User: The target is a bacterial ferrous iron transporter FeoA-like domain-containing protein, with this sequence: MSIGVAGPDLSARMSSASPIPLAELPDGQWATVADIPVPQDRADHDLVLRLMELGFVPGERVRIVAEGLGRRDPLAVRVGRSTFALRHHEAALILVNVHP

The starting binder is a nanobody, numbered sequentially rather than by an antibody scheme: QVQLVESGGGSVQAGGSLRLSCAASGYTHSDYFMAWFRQAPGKGDERVAVISPSGSTANYADSVKGRFTISQDNAKNTVYLQMNSLKPEDTALYYCASLLPTESGRLRWNWGQGTQVTVSS

Co-folded model of the target and the binder:
Amino acid sequence: MSIGVAGPDLSARMSSASPIPLAELPDGQWATVADIPVPQDRADHDLVLRLMELGFVPGERVRIVAEGLGRRDPLAVRVGRSTFALRHHEAALILVNVHP
Amino acid sequence: QVQLVESGGGSVQAGGSLRLSCAASGYTHSDYFMAWFRQAPGKGDERVAVISPSGSTANYADSVKGRFTISQDNAKNTVYLQMNSLKPEDTALYYCASLLPTESGRLRWNWGQGTQVTVSS
């Protein structure tokens, strides 16, 4: 049974295009964290939990920070007012909907 | 059946305080991320505060940091939002949410019905 989704409809924050891994988000492009896949692998599950504790939860805005070095492993990822260095594998566990 | 019921909204003068409550049933809220969101006219939805299952980590929107505090009472299966130093800009419909698995295995916010907060100048 679906649970009382009486709050705001968050579907408008998710574009009609399929979400992509955060690791594939172009530098400087804003996106919104999509519903979070739960990995079957335990190590990946623990990583996703840690990412959620850092603020990577559905509906949150994110952006890859272009720092001038051009490197994308690790990625500098802004979530809220914080910036974290994520390894490519970590960033691949989070799906995002790219803003138009 | 999982349900979230918000209460504690109302009208208050600027500078005042309110405490919102979110009673959860059908599950143990402390097993999941819990959040407060708000929706104001002319603005999109805003994540106000998020608390981790352990309660050890809380994150706030910049607009409320230092004024609002999210907390939980596991014995009552209830999440709170203490709102101090309220401003007219805080006027909104406030929603409690729980980050729950869907049938597809993804985590998605499950929303309560909301409680109105109105702050007059």

Where does it sit?

Model: Its CDR3 lies against the target's Asp35, Ile36, Val38, Met52, Val57 and Pro58, and CDR1 meets the helix carrying Leu49 and Glu53. Its framework covers the target loop around Pro8 and forms salt bridges with Glu60 and Arg81. All structures and binding changes here are computational predictions, not observations.

User: Taking the best design so far as the template each time, would the binder bind better or worse after Phe33Leu + Ser52Tyr + Leu99Ile?

Model: Far worse, the model predicts. In the template, Phe33 of CDR1 rests on the target's Leu49, Met52 and Glu53, Ser52 of CDR2 grazes Glu53, and Leu99 of CDR3 meets Pro58. The mutant has no reliable pose. Losing the ring or crowding position 52 could be responsible, but the replacements cannot be separated.

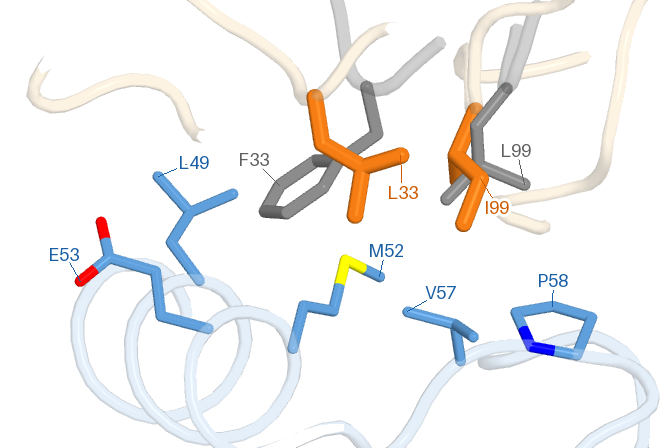
Leu99Ile and Phe33Leu near the target's Met52, Glu53 and Pro58, with old side chains gray, new ones orange and target residues blue. Only one of the repeated predictions is pictured each time, with dashes for its possible hydrogen bonds; the text counts only contacts that most of the models share.

User: How does Phe33Ile + Leu107Phe look for binding?

Model: Poor; predicted binding deteriorates. Ile33 keeps the target's Met52 and Glu53 but loses Leu49. In CDR3, Phe107 retains leucine's backbone hydrogen bond with Ile36 and its packing on Val38 and Met52, adding packing on Ile36 and Val48. The binder's Ser52, Leu99 and Arg106 also gain contacts, so the contacts do not readily explain the decline.

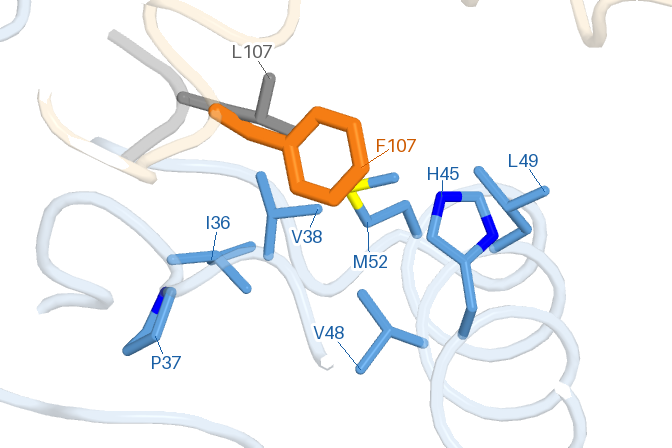
Leu107Phe among the target's Ile36, Val38, Val48 and Met52.

User: Is the effect of Phe33Met + Leu107Arg + Arg108His on affinity positive, negative, or null?

Model: Strongly negative in the prediction, with no dependable pose. Besides removing the Phe33 ring, this puts a charge where Leu107 meets the target's nonpolar Val38 and Met52. Histidine, shorter and mostly neutral, is also a poor substitute in Arg108's salt bridge with the target's Asp35.

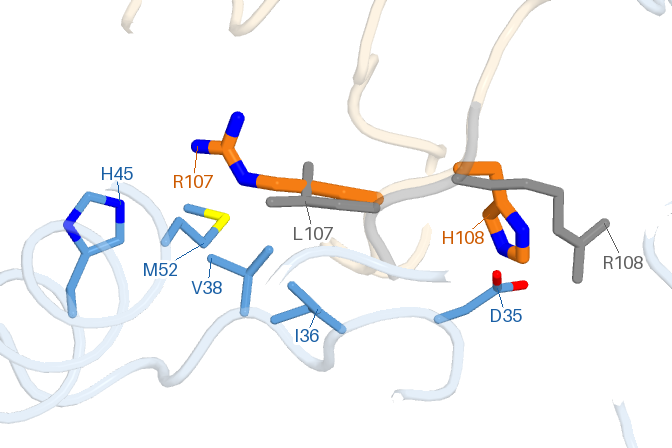
Leu107Arg and Arg108His laid onto the template's pose, near the target's Asp35, Val38 and Met52.

User: Would the binder bind better or worse after Asn59Leu?

Model: Better, according to the model, so this becomes the template. Asn59 in CDR2 only brushes the target's Glu53, Leu54 and Gly55. Leucine does likewise and also brushes Met52, while the binder's Thr57 now packs on Glu53. A nonpolar side chain may suit this partly greasy helix end, though such light contacts explain little.

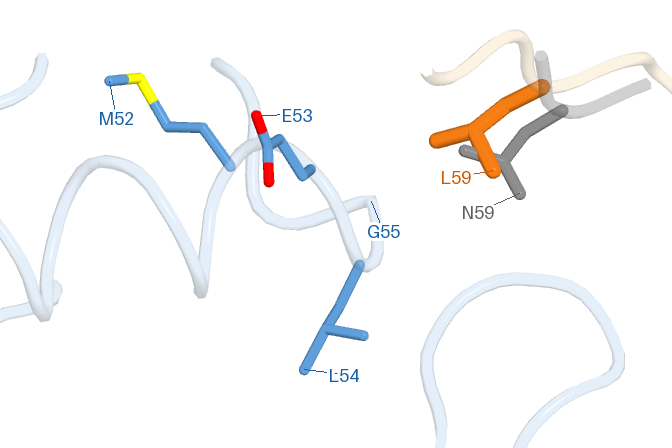
Asn59Leu beside the target's Met52, Glu53, Leu54 and Gly55.

User: How does Ser52Tyr + Leu107Phe look for binding?

Model: Very poor; computed binding drops sharply and the pose becomes uncertain. Phe107 still allowed a pose alongside Ile33, whereas both Tyr52 mutants lack one. That suggests, without isolating it, that a large ring fits badly where the binder's Ser52 skims the target's Glu53.

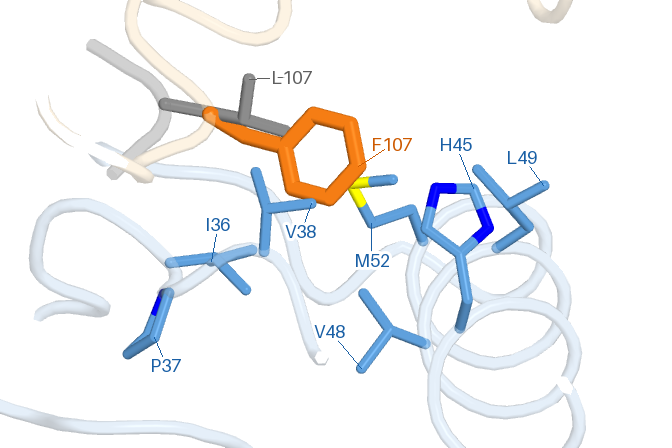
Leu107Phe with the target's Ile36, Val38, Val48 and Met52.

User: Is the effect of Leu59Pro + Leu107Gln on affinity positive, negative, or null?

Model: Negative by a wide margin, as modelled, and no convincing pose emerges. Proline removes the helpful Leu59 and constrains the CDR2 backbone. Glutamine brings a polar amide to where Leu107 contacts the target's Ile36, Val38 and Met52. Either could be costly.

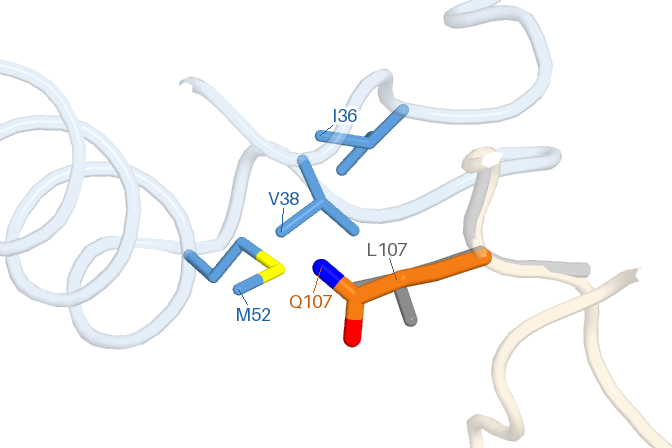
Leu107Gln near the target's Ile36, Val38 and Met52.

User: Would the binder bind better or worse after Ser52Asp + Leu107Met?

Model: It is expected to bind much worse, and cannot be placed with confidence. Aspartate puts a negative charge next to the target's Glu53, which probably repels it. Methionine keeps position 107 nonpolar but is more flexible than leucine; its share of the loss is unknown.

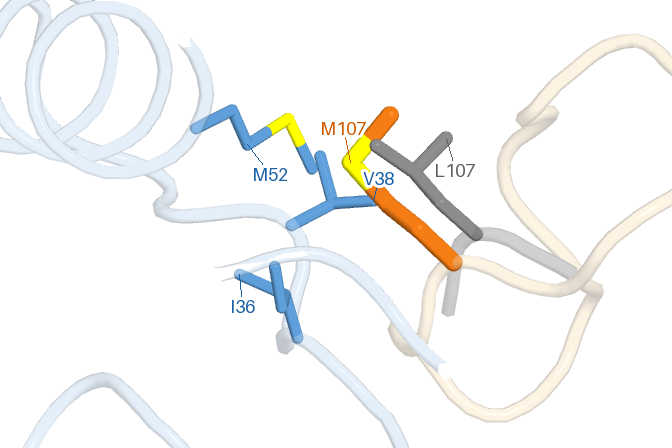
Leu107Met beside the target's Ile36, Val38 and Met52.

User: How does Leu99Trp + Arg106Asn look for binding?

Model: Very poor, with a steep predicted loss and no settled pose. Tryptophan may be too bulky where Leu99 meets the target's Pro58. In CDR3, Arg106 lies along the target's Asp35 and Ile36, and the shorter asparagine may cover them less well.

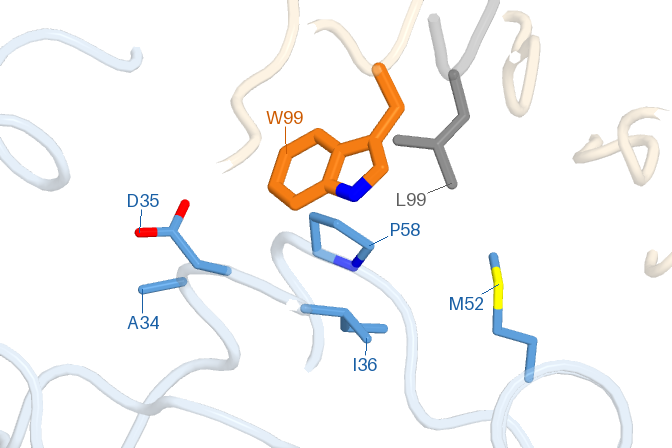
Leu99Trp near the target's Ile36, Met52 and Pro58.

User: Is the effect of Ser52Asp + Arg108His on affinity positive, negative, or null?

Model: Heavily negative, the prediction says, without a trustworthy pose. Both replacements plausibly work against an acidic surface: one adds a carboxylate beside the target's Glu53, and the other removes the arginine paired with Asp35.

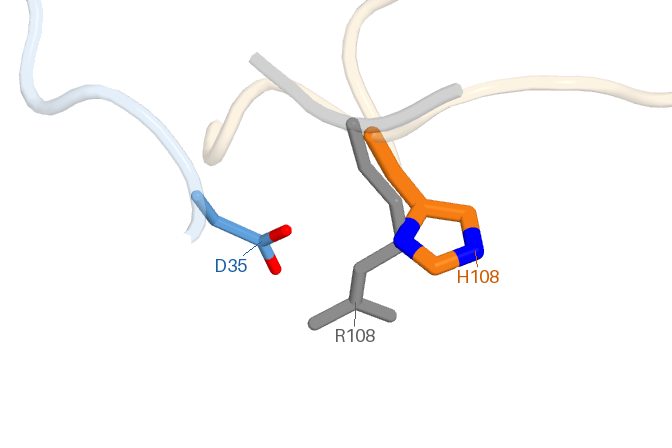
Arg108His laid onto the template's pose, beside the target's Asp35.

User: Would the binder bind better or worse after Ser56Gly + Thr57Ser + Gly105Asn?

Model: Better, by the model's estimate, and all three enter the template. In CDR2, position 56 has no steady target contact before or after, and Ser57 only grazes the Glu53 that threonine packed on. In CDR3, Gly105 hardly reached the target's Ile36 and Val38. Asn105 packs on Val38, pairs with it backbone to backbone, and hydrogen-bonds to its main chain through the side chain. That is the likeliest source of the gain, though Asn105 is not tested alone.

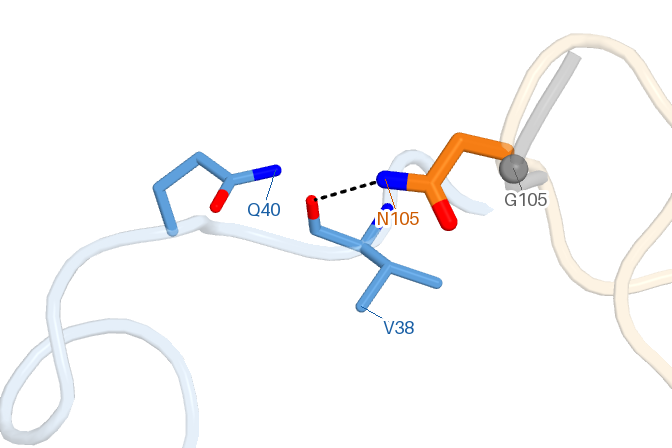
Gly105Asn next to the target's Val38 and Gln40.

User: How does Leu99Asp + Arg106His + Trp109His look for binding?

Model: Very poor; modelled binding falls far, leaving no credible pose. The binder's Trp109 in CDR3 covers the target's Val57 and Pro58 and hydrogen-bonds to the Pro58 backbone. Shrinking it while charging position 99 probably strips that patch of nonpolar cover. The effect of His106, at the position facing Asp35 and Ile36, cannot be told apart.

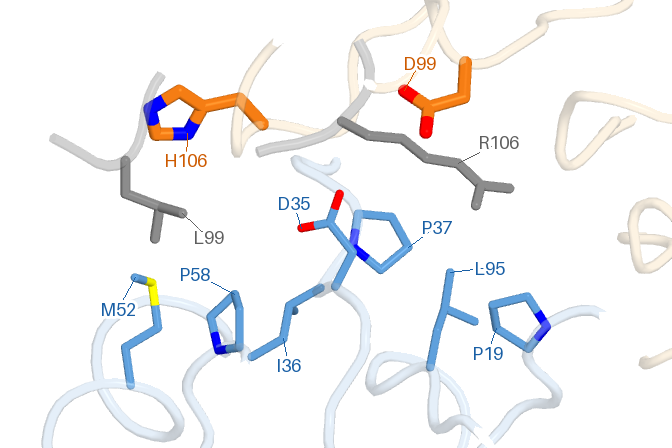
Arg106His and Leu99Asp near the target's Asp35, Ile36, Pro37 and Pro58.

User: Is the effect of Leu107Val on affinity positive, negative, or null?

Model: Sharply negative in the model, and this replacement alone leaves the pose unresolved. Valine is nonpolar too, but shorter and branched close to the backbone. It may fail to span the target's Ile36, Val38 and Met52, suggesting that reach and shape matter here.

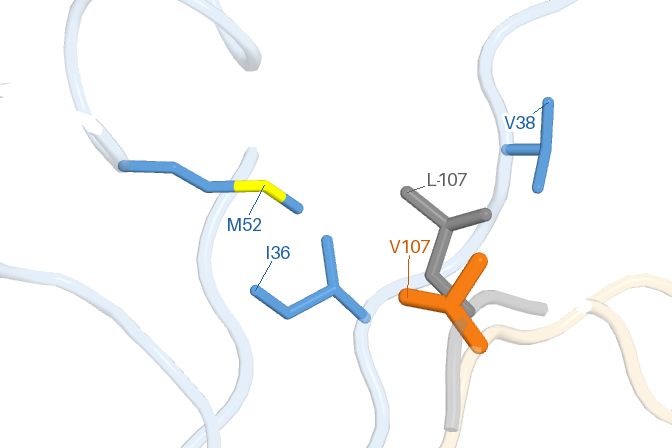
Leu107Val facing the target's Ile36, Val38 and Met52.

User: Would the binder bind better or worse after Ser52Asn + Leu59Gln?

Model: Much worse, as predicted, with no firm pose. In the current template, Ser52 packs on the target's Glu53 and Leu59 on Leu54. Glutamine makes the latter contact polar. Asparagine is neutral but, like tyrosine and aspartate, larger than serine, so space at position 52 may be limited.

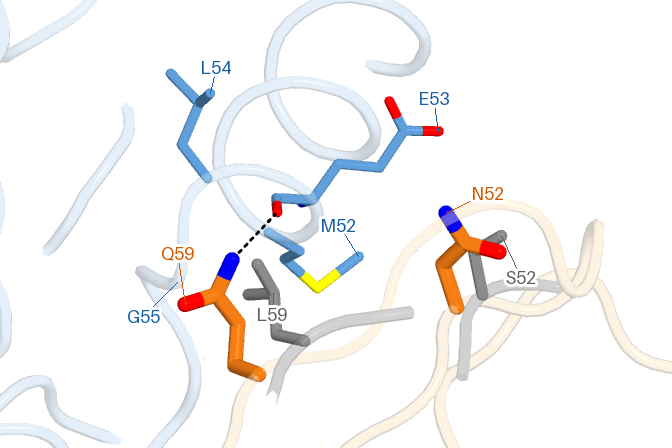
Leu59Gln and Ser52Asn beside the target's Glu53 and Leu54.

User: How does Arg106His + Leu107Tyr look for binding?

Model: Promising: predicted binding improves, and both join the template. His106 keeps arginine's packing on the target's Asp35 and Ile36 and adds Pro37. Tyr107 preserves the backbone bond with Ile36 and the packing on Ile36, Val38 and Met52, and gains a hydrogen bond to His45. Phenylalanine lacks the hydroxyl for that bond, which may matter, though the credit belongs to the pair.

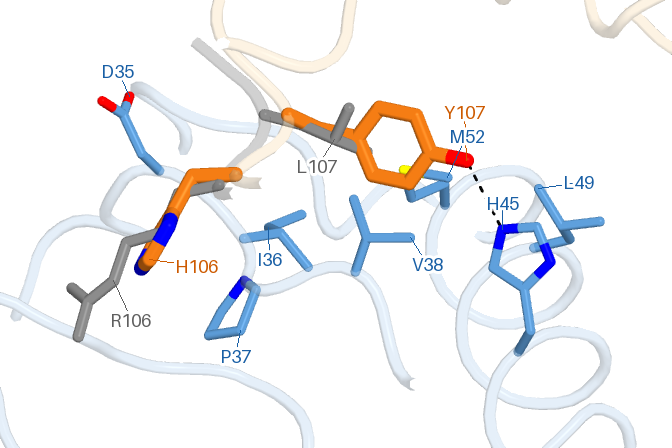
Leu107Tyr and Arg106His among the target's Ile36, Pro37, His45 and Met52.

User: Is the effect of Trp109Tyr on affinity positive, negative, or null?

Model: Strongly negative, the model indicates, although a pose remains. Tyr109 still packs on the target's Pro58 and hydrogen-bonds to its backbone, but trades Val57 for Leu10. That modest shift hardly explains so large a loss; tryptophan's broader ring presumably fits better.

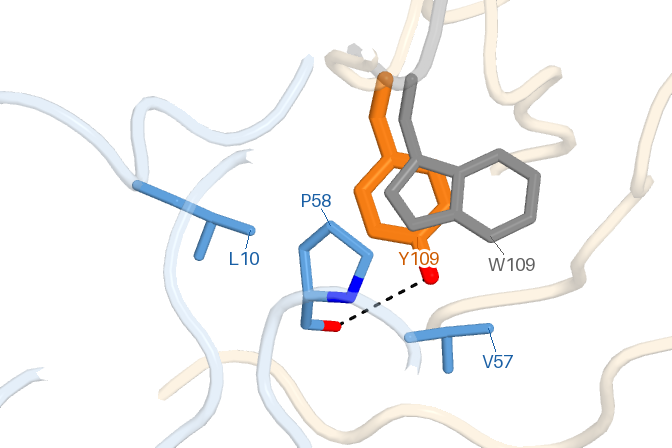
Trp109Tyr near the target's Leu10, Val57 and Pro58.

User: Would the binder bind better or worse after Tyr107Gly + Arg108Ser?

Model: Far worse is the prediction, with the binder's placement uncertain. Glycine removes the ring lying on the target's Ile36, Val38 and Met52, along with the bond to His45. Serine gives up the Asp35 salt bridge. Both losses probably loosen CDR3.

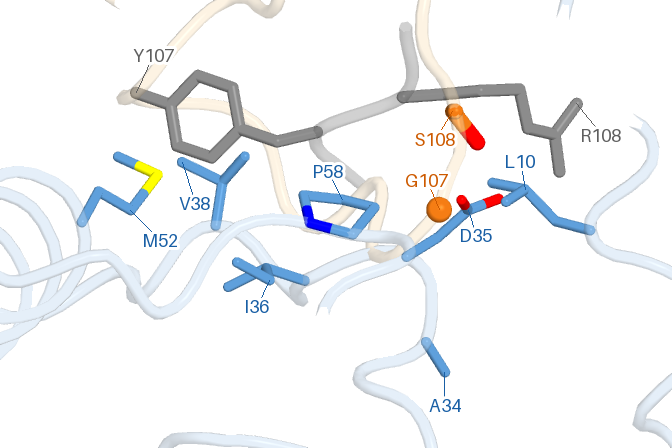
Tyr107Gly and Arg108Ser laid onto the template's pose, near the target's Asp35, Ile36, Val38 and Met52.

User: How does Phe33Met + Leu99Asn look for binding?

Model: Very poor; expected binding declines steeply and no clear pose forms. Methionine replaces the flat ring on the target's Met52 and Glu53 with a flexible chain. Asparagine puts an amide where Leu99 now touches the nonpolar Val57 and Pro58. Either may spoil the packing.

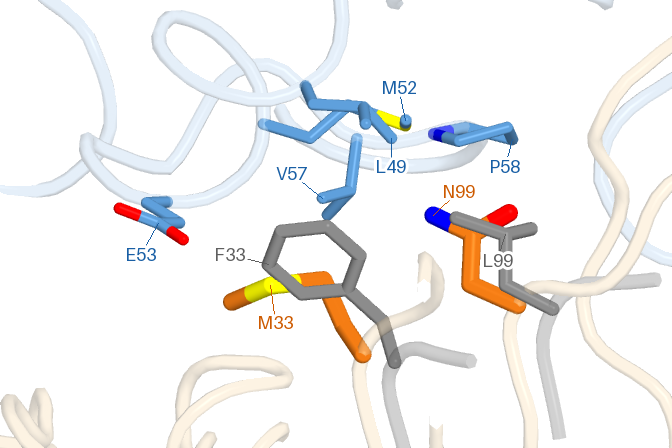
Phe33Met and Leu99Asn near the target's Met52, Glu53, Val57 and Pro58.

User: Which design comes out best?

Model: The template carrying Ser56Gly + Thr57Ser + Asn59Leu + Gly105Asn + Arg106His + Leu107Tyr. It is predicted to bind far better than the start, with a confidently modelled interface.

Its sequence is: QVQLVESGGGSVQAGGSLRLSCAASGYTHSDYFMAWFRQAPGKGDERVAVISPSGGSALYADSVKGRFTISQDNAKNTVYLQMNSLKPEDTALYYCASLLPTESNHYRWNWGQGTQVTVSS

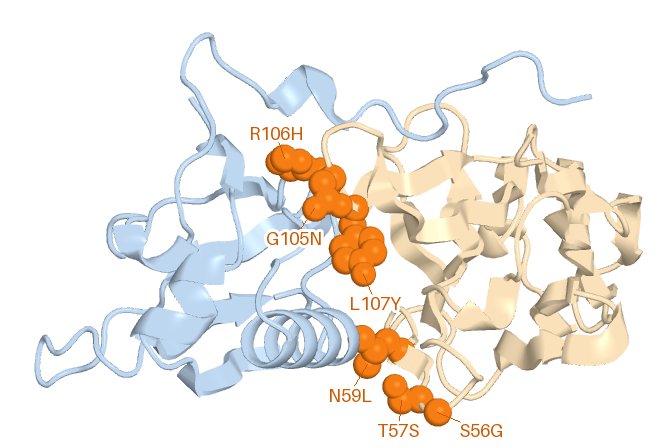
The whole final complex, with the target pale blue, the binder pale orange and side chains that differ from the start as orange spheres.

User: What does this target want from a binder?

Model: The predictions favor a CDR3 that pairs with the target's backbone at Ile36 and Val38 while covering the nonpolar surface nearby. That means Asn105 on Val38, His106 against Pro37, a long ring with a hydroxyl at 107 reaching Met52 and His45, a positive Arg108 for Asp35, and Leu99 and Trp109 over Val57 and Pro58.

Along the target's helix, they favor aromatic Phe33, small Ser52 and nonpolar Leu59. The binder's framework contacts go untested: Phe37, Asp45, Tyr95 and Trp111 around the target's Pro8, Arg47 with Glu60, and Asp62 with Arg81.

The predictions argue most directly against shortening position 107 to valine or shrinking Trp109. Bulk or negative charge at 52, polar side chains at 59 or 99, and losing Phe33 or Arg108 also look unfavorable, though that evidence comes from combined replacements.